# Design review of an antibody Fv against Snapin

The target is SNARE-associated protein Snapin: MAATAGLSSPAGPVDRDVFAEGLLEFLRPAVGQLDSHVHAVRESQVELREHIDSLAAELCRINEDQKVALDLDPYVKKLLNARRRVVLVNNILQNAQERLRRLSHSVGKETARRKAFLDTSSNYPHSSPSK

Starting Fv (chains H: and L:, each numbered sequentially): VH: EVQLQESGPSLVKPSQTLSLTCSVTGDSSSYDSWNWIRKFPGNKLEYMGYIDYDDYIDYNPSLESRISITRDTSKNQYYLQLNSVTTEDTATYFCARTNIFIYLDYWGQGTTLTVSS VL: QAVVTQESALTTSPGETVTLTCRSSTGAVTTGNYANWVQEKPDHLFTGLIGGTSNRLPGVPARFSGSLIGDKAALTITGAQTEDEAIYFCALEYNLLFVFGGGTKLTVL

Backbone model:
């Protein structure tokens, strides 16, 4: 019974280490899944921007054709506005992806550090006799 | 065809505000964007920012606290204001057009600014 | 904080094919960077050559072409001429703003 050695500190650090390890193991796959989803959305937004560029180019070409009686200018401007918005959304997603990558890297490093610490300090399987 | 010409002072003192004008003539499009770019004495280019056909504006983050880009559509003029200049702002300043396809196709001849006490 | 990197200098001869490259610090250059190539000749004469990665601007000689090669944007001059001696800048768009490379001084001897 080592509880009384003013060991609110020692029991606290060990309990916090186990809690921190559990949280890290939960966070690592969750961060990876979010990064994958953000990446997929960013790729979809890039494809959308390419389609917008293509359509704007065709409308511009039609608008310059002397046979076209319609004023396509308002629609071209709507497409250009949409193209800008796609880029701005991609910027937000890129920032989110960068933050997720940093978090994923930090979680990976902390997981490896915790694993090395546990292998040397508690429930040491390598020290088991004959096995 | 589009022609661009920069104008403004050639000498400004530190801590003052630089004000430049880009005058545009020729067949500009209602979809064009107008950019400000500067070239430092070491032959490095820095993109400063732009104003879009619908008055959307964006700036290089390194300048965001000091820069302002505006326009007067009736004069077909575009303005650059850079506050609190230092000798590091000594450069040749250009305006350039970006068309609907995002081509930097027409450039002005540039105006050289020296920041010196 | 994207950095765009170009060769500082290249030398070629009349009639030779030369390729200038443009690398992004953020990864592979894609069509989404809207790569532009501009030529600077003496007295600050800037002329657009290529936009949108590979589109030659009106009036630009056919010997100039743009492409993506591996992870980089590239400007190829097929059959270089003495008048092509200039500084060539690439510009890549990131989040609505261009970032210029350091420029490549092309010498044609």
């Amino acid at each position: 019974m080592a509880a009384t050695a003013g060991l609110s500190s020692p029991a606290g650090p060990v309990d916090r280490d186990v809690f921190a390890e559990g949280l890290l193991e939960f966070l690592r796959p969750a961060v990876g899944q979010l990064d994958s989803h953000v990446h997929a959305v960013r790729e979809s937004q890039v494809e959308l921007r390419e389609h917008i560029d293509s359509l704007a180019a065709e409308l511009c070409r039609i608008n310059e054709d002397q046979k076209v009686a319609l004023d396509l200018d308002p629609y071209v401007k709507k497409l250009l506005n949409a193209r800008r918005r796609v880029v701005l959304v991609n910027n937000i997603l890129q920032n989110a992806q960068e933050r997720l990558r940093r978090l994923s890297h930090s979680v990976g490093k902390e997981t490896a550090r915790r694993k090395a610490f546990l292998d040397t300090s508690s429930n040491y399987p390598h020290s088991s006799p004959s096995k | 065809e589009v022609q661009l010409q920069e104008s403004g002072p050639s000498l400004v003192k530190p801590s003052q505000t630089l004000s430049l004008t880009c005058s545009v003539t020729g067949d500009s499009s209602s979809y064009d964007s107008w950019n400000w770019i500067r070239k430092f004495p070491g032959n490095k280019l820095e993109y400063m920012g732009y104003i879009d056909y619908d008055d959307y504006i964006d700036y290089n983050p390194s300048l965001e606290s000091r820069i302002s880009i505006t326009r007067d559509t009736s004069k077909n003029q575009y303005y650059l204001q850079l506050n609190s200049v230092t000798t590091e702002d000594t450069a040749t300043y250009f305006c350039a057009r970006t068309n609907i396809f995002i081509y930097l196709d027409y450039w002005g001849q540039g105006t050289t600014l020296t920041v010196s006490s | 904080q994207a950095v765009v990197t170009q060769e500082s200098a290249l030398t070629t001869s009349p009639g030779e094919t030369v390729t200038l490259t443009c690398r992004s610090s953020t990864g592979a250059v894609t069509t989404g960077n809207y790569a532009n190539w501009v030529q600077e000749k003496p007295d600050h004469l800037f002329t657009g050559l290529i936009g949108g990665t590979s589109n030659r601007l009106p009036g630009v000689p056919a010997r100039f072409s743009g492409s993506l090669i591996g992870d980089k944007a590239a400007l190829t001059i097929t059959g270089a001429q003495t008048e092509d001696e200039a500084i060539y800048f690439c510009a890549l768009e990131y989040n609505l703003l261009f970032v210029f490379g350091g420029g490549t001084k092309l010498t044609v001897l």

All structures and outcomes here are computed rather than measured, with each effect drawn from a comparison of predicted interfaces.

## The heavy-chain loops and target Arg84

Round 1 makes H:Y31W/H:Y56R/H:I102L/L:N95G, and predicted affinity rises. H:Trp31 keeps the tyrosine's packing against target Asp73, Val76, Lys77 and Leu80, but loses the Cys60 contact and the hydrogen bond to Asp73. H:Arg56 still lies against target Arg84, despite their like charges, and adds a hydrogen bond to Asn81. H:Leu102 meets target Arg83 as isoleucine did, while L:Gly95 gives up packing and a hydrogen bond at target Asn91. No single edit can take the credit, and all four pass into the parent, the best design so far.

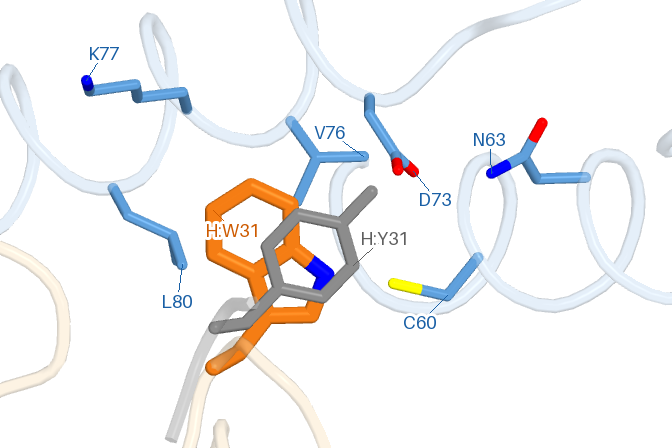
H:Y31W is shown with the old side chain gray, the new one orange, and target Cys60, Asn63, Asp73, Val76, Lys77 and Leu80 blue. Here and below, any dashes link polar atoms that lie close in one sampled model; the discussion ignores those that don't recur across predictions.

In round 2, H:R56Q/L:Y94T is predicted to impair binding. H:Gln56 stays against target Arg84 but loses the bond to Asn81, and L:Thr94 lacks the tyrosine's faint contact with target Asn91 and Gln94. Either loss may outweigh the relief of charge repulsion. The parent stands.

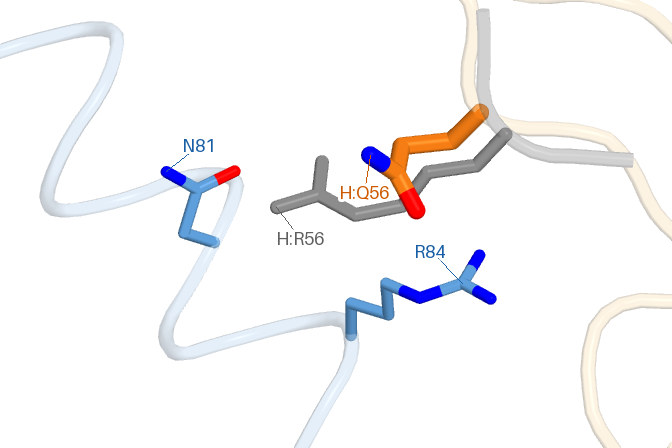
H:R56Q is shown beside target Asn81 and Arg84.

Round 3 brings H:D58G/L:T31K, and predicted binding is stronger. H:Gly58 loses the aspartate's salt bridge to target Arg84. L:Lys31 loses the threonine's hydrogen bond to target Glu50 and only grazes Val46. Although H:Tyr53 gains a bond to the backbone of target Asn81, the contacts do not readily explain the result. Both edits carry forward.

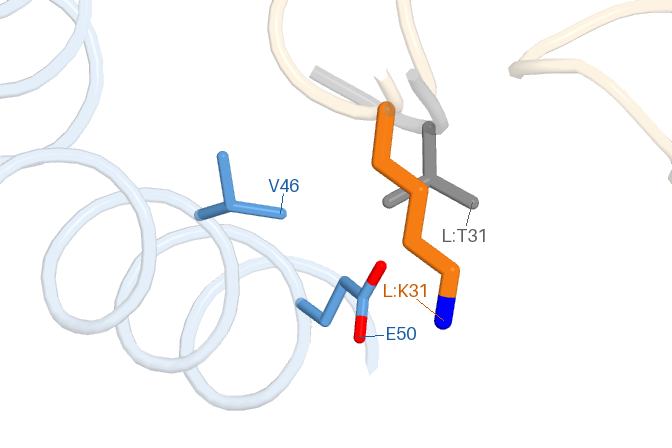
L:T31K is shown beside target Val46 and Glu50.

## CDR-L3 and target Asn91

Predicted affinity is next tested with H:R56I/L:G95S in round 4, and it falls. H:Ile56 packs against target Arg84 without a like charge. L:Ser95 touches and hydrogen-bonds target Asn91, which glycine bonded through its backbone. However, L:Thr26, L:Tyr94 and L:Leu96 lose their packing against target Glu98, Gln94 and Leu88, respectively, suggesting that the light chain sits less well. Neither edit is kept.

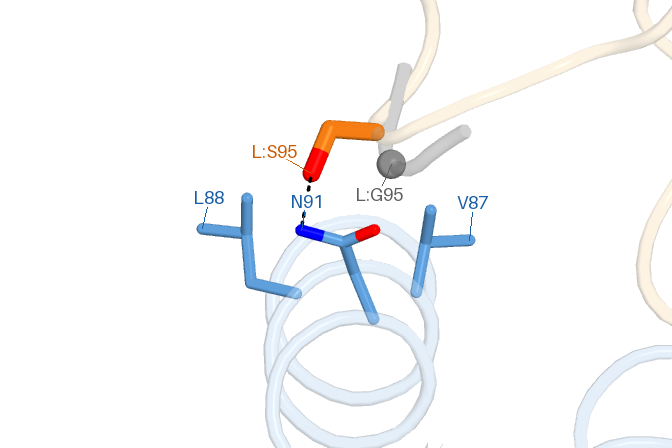
L:G95S is shown with target Val87, Leu88 and Asn91.

Round 5 restores two starting residues through H:R56Y/L:G95N, which is predicted to be deleterious. H:Tyr56 rests on target Arg84, and L:Asn95 touches target Asn91 without glycine's backbone bond. H:Tyr50 loses its hydrogen bond to target Arg84, and L:Leu96 again leaves target Leu88. The parent is unchanged.

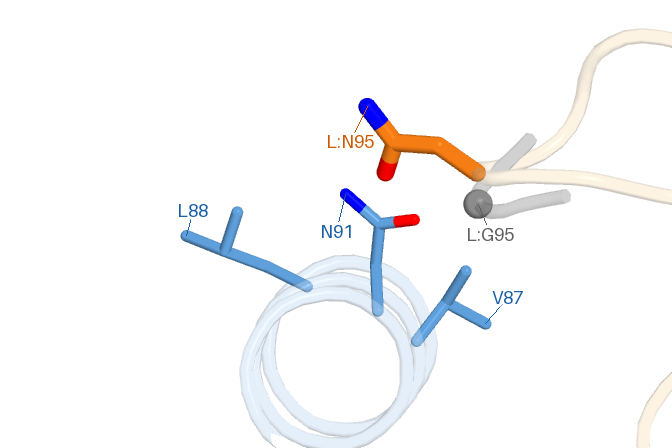
L:G95N is shown with target Val87, Leu88 and Asn91.

With L:G95Q alone in round 6, predicted binding is weaker. Glutamine packs against target Val87 and Asn91 and bonds to Gln94, but the backbone bond to Asn91 disappears, along with the same light-chain packing lost in round 4. A polar side chain here seems to make its contacts at its neighbours' expense, so glycine stays.

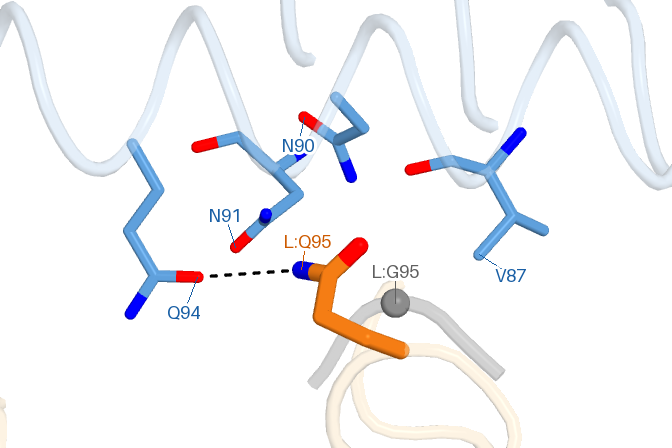
L:G95Q is shown among target Val87, Asn90, Asn91 and Gln94.

## The loops around target Arg49 and Asp53

Round 7, L:G27Q/L:E93D, is predicted to be neutral. Where glycine only brushed target Arg101, L:Gln27 hydrogen-bonds to target Arg42 and the backbone of Gln94. The shorter L:Asp93 preserves the salt bridge to target Arg49, which also gains a bond from the H:Phe101 backbone. The added bonds may only repay the cost of displacing water, and the edits are not kept.

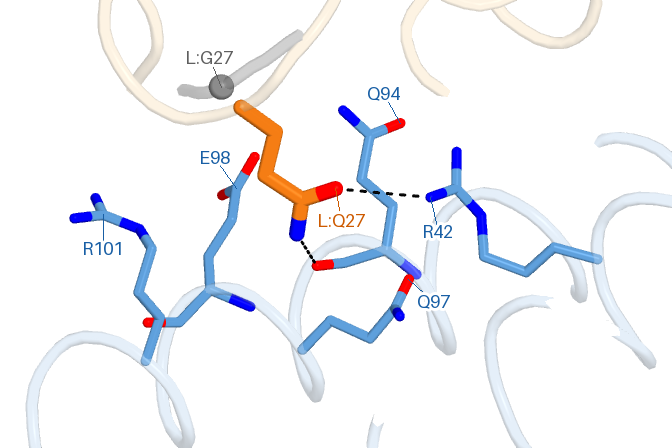
L:G27Q is shown with target Arg42, Gln94, Gln97, Glu98 and Arg101.

H:F101L, in round 8, leaves predicted affinity about level. Leucine retains the ring's contact with target Asp53 but not Ala57, while L:Thr26 gains a hydrogen bond to target Glu98. An aromatic ring appears dispensable here, though the parent keeps it.

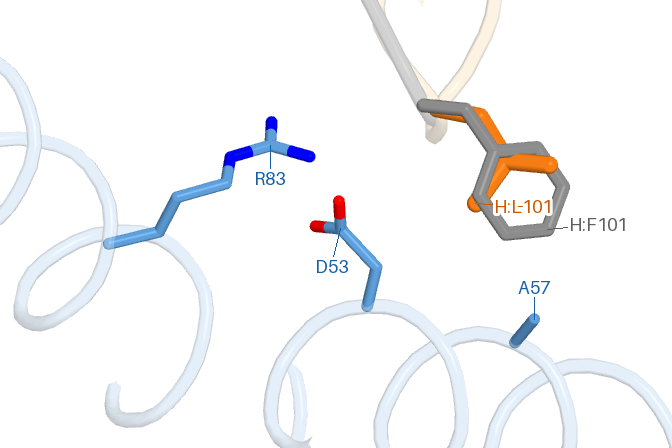
H:F101L is shown beside target Asp53, Ala57 and Arg83.

Round 9 introduces L:K31V/L:Y94H, and predicted affinity falls. L:Val31 packs against target Glu50 instead of skimming Val46, and L:His94 exchanges packing against target Gln94 for a hydrogen bond. L:Tyr34 gains contact with target Asp53 as H:Phe101 loses it, and H:Tyr53 loses its bonds to target Asn81. Removing a positive charge near an acidic patch may contribute, but neither edit is isolated. Both are dropped.

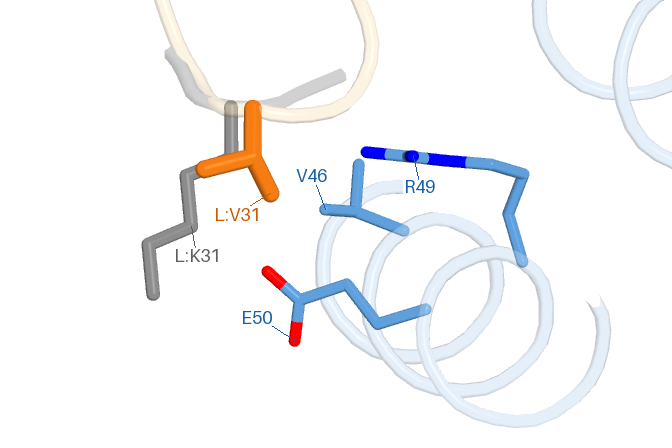
L:K31V is shown with target Val46, Arg49 and Glu50, with the old binder laid onto the new pose.

## CDR-H2 and target Leu80

In round 10, H:D52G/H:Y53Q/H:L102V/L:Y94F is predicted to impair binding. H:Gly52 forfeits a salt bridge to target Arg84. H:Gln53 only skims target Lys77 and Leu80, whereas tyrosine packed against Leu80 and bonded to its backbone and to Asn81. The smaller H:Val102 scarcely reaches target Arg83, and H:Tyr50 loses its bond to target Arg84. L:Phe94 preserves the packing against target Gln94, so the thinner heavy-chain contact is the likelier cause. The parent stands.

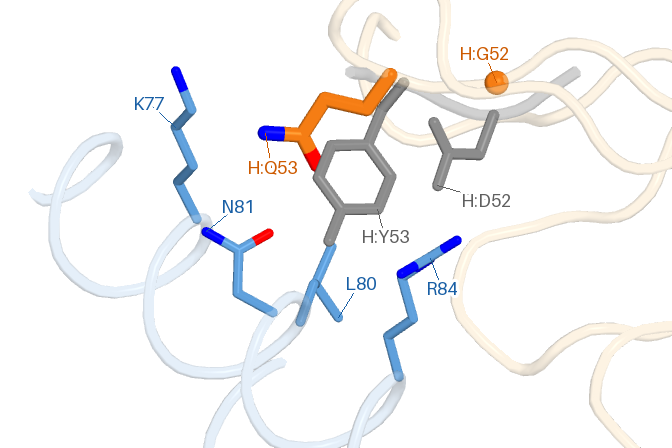
H:Y53Q/H:D52G is shown with target Lys77, Leu80, Asn81 and Arg84.

## The light-chain face

Round 11 makes L:Y34P, which is predicted to improve binding. Tyrosine packed against target Arg49 and bonded to the backbone of Val46, while proline makes only glancing contact with Arg49. These losses do not explain the gain. Proline may restrain the loop, or the bulky ring may have been awkward to accommodate. The edit joins the parent.

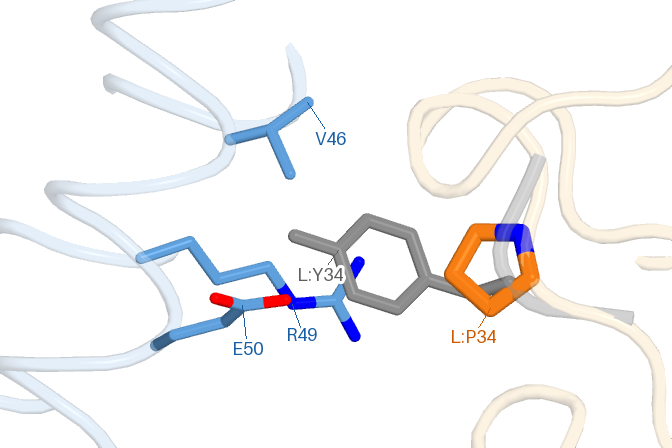
L:Y34P is shown beside target Val46, Arg49 and Glu50.

After L:G95F in round 12, predicted binding is essentially unchanged. Glycine in this parent hardly meets target Val87 and Asn91, whereas phenylalanine packs against Leu88, Asn91 and Ile92 and bonds to Asn91 through its backbone. Size alone therefore seems not to explain the earlier losses here, and a nonpolar ring may offset its bulk by reaching hydrophobic surface. Glycine is retained.

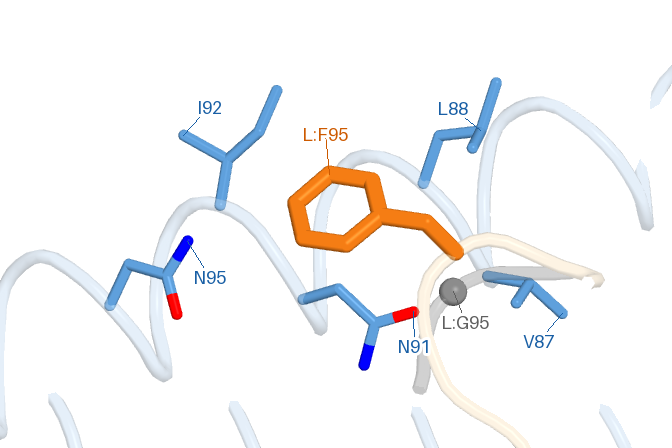
L:G95F is shown among target Val87, Leu88, Asn91, Ile92 and Asn95.

## The flanks at target Asp73 and Glu98

Round 13, H:W31Y/H:R56Y, is predicted to be neutral. H:Tyr31 recovers the target Cys60 contact and the Asp73 hydrogen bond. H:Tyr56 keeps the packing against target Arg84, shedding both the like charge and the Asn81 bond, while H:Asp54 loses its salt bridge to target Lys77. The reversions may offset each other, or the gain in round 1 may owe more to its other edits. Neither reversion is kept.

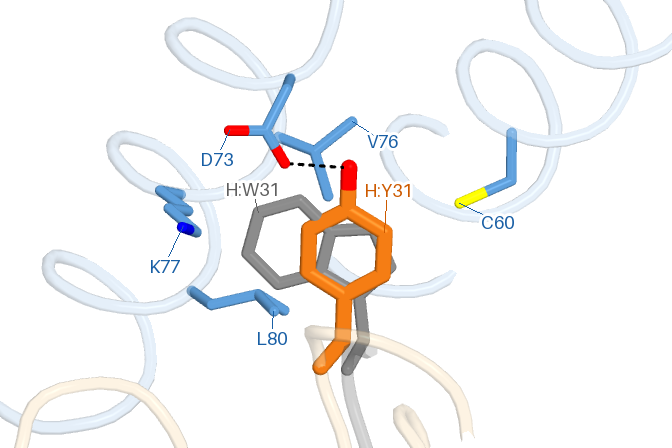
H:W31Y is shown with target Cys60, Asp73, Val76, Lys77 and Leu80.

Round 14 tries L:T26K, and predicted affinity holds steady. Lysine keeps threonine's packing against target Glu98, adding a salt bridge to it and a hydrogen bond to target Asn95. Desolvating and ordering a flexible side chain may cancel those gains. Threonine stays.

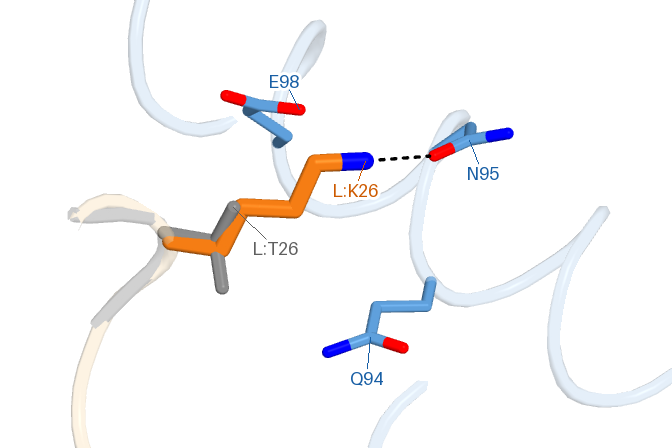
L:T26K is shown beside target Gln94, Asn95 and Glu98.

## The whole interface

The best design comes from round 11 and carries H:Y31W/H:Y56R/H:D58G/H:I102L/L:T31K/L:Y34P/L:N95G. Its predicted binding is far stronger than the starting design's, and its interface is modelled with confidence.

Final Fv: VH: EVQLQESGPSLVKPSQTLSLTCSVTGDSSSWDSWNWIRKFPGNKLEYMGYIDYDDRIGYNPSLESRISITRDTSKNQYYLQLNSVTTEDTATYFCARTNIFLYLDYWGQGTTLTVSS VL: QAVVTQESALTTSPGETVTLTCRSSTGAVTKGNPANWVQEKPDHLFTGLIGGTSNRLPGVPARFSGSLIGDKAALTITGAQTEDEAIYFCALEYGLLFVFGGGTKLTVL

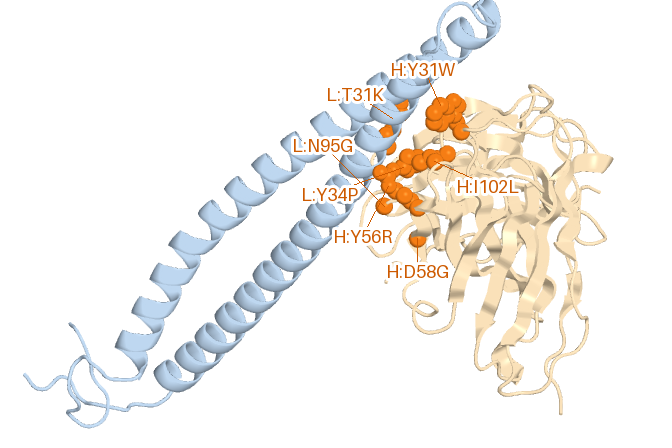
The final complex is shown with the target pale blue, the binder pale orange, and side chains that differ from the start as orange spheres.

The predictions favor aromatic and aliphatic side chains along Snapin's helices. H:Trp31, H:Tyr53 and H:Ile100 gather around target Leu80, H:Leu102 meets target Arg83, and L:Leu96 covers target Arg84, Val87 and Leu88. Phenylalanine or leucine serves at H:101, and tyrosine appears acceptable at H:31. Polar support comes from H:Tyr50 and H:Tyr53 bonding to target Arg84 and Asn81, and from the acids H:Asp54 and L:Glu93 pairing with target Lys77 and Arg49.

They also favor proline over tyrosine at L:34, glycine at L:95 with phenylalanine tolerated, and H:Gly58 with L:Lys31, tested only as a pair. Arginine suits H:56 but is not shown to be necessary. The predictions argue against polar side chains at L:95, which coincide with L:Leu96 leaving target Leu88, and against trimming H:Asp52, H:Tyr53 and H:Leu102 together. Extra polar contacts from L:26 or L:27 bring no predicted gain, so preserving the central packing appears to matter more than adding bonds at the rim.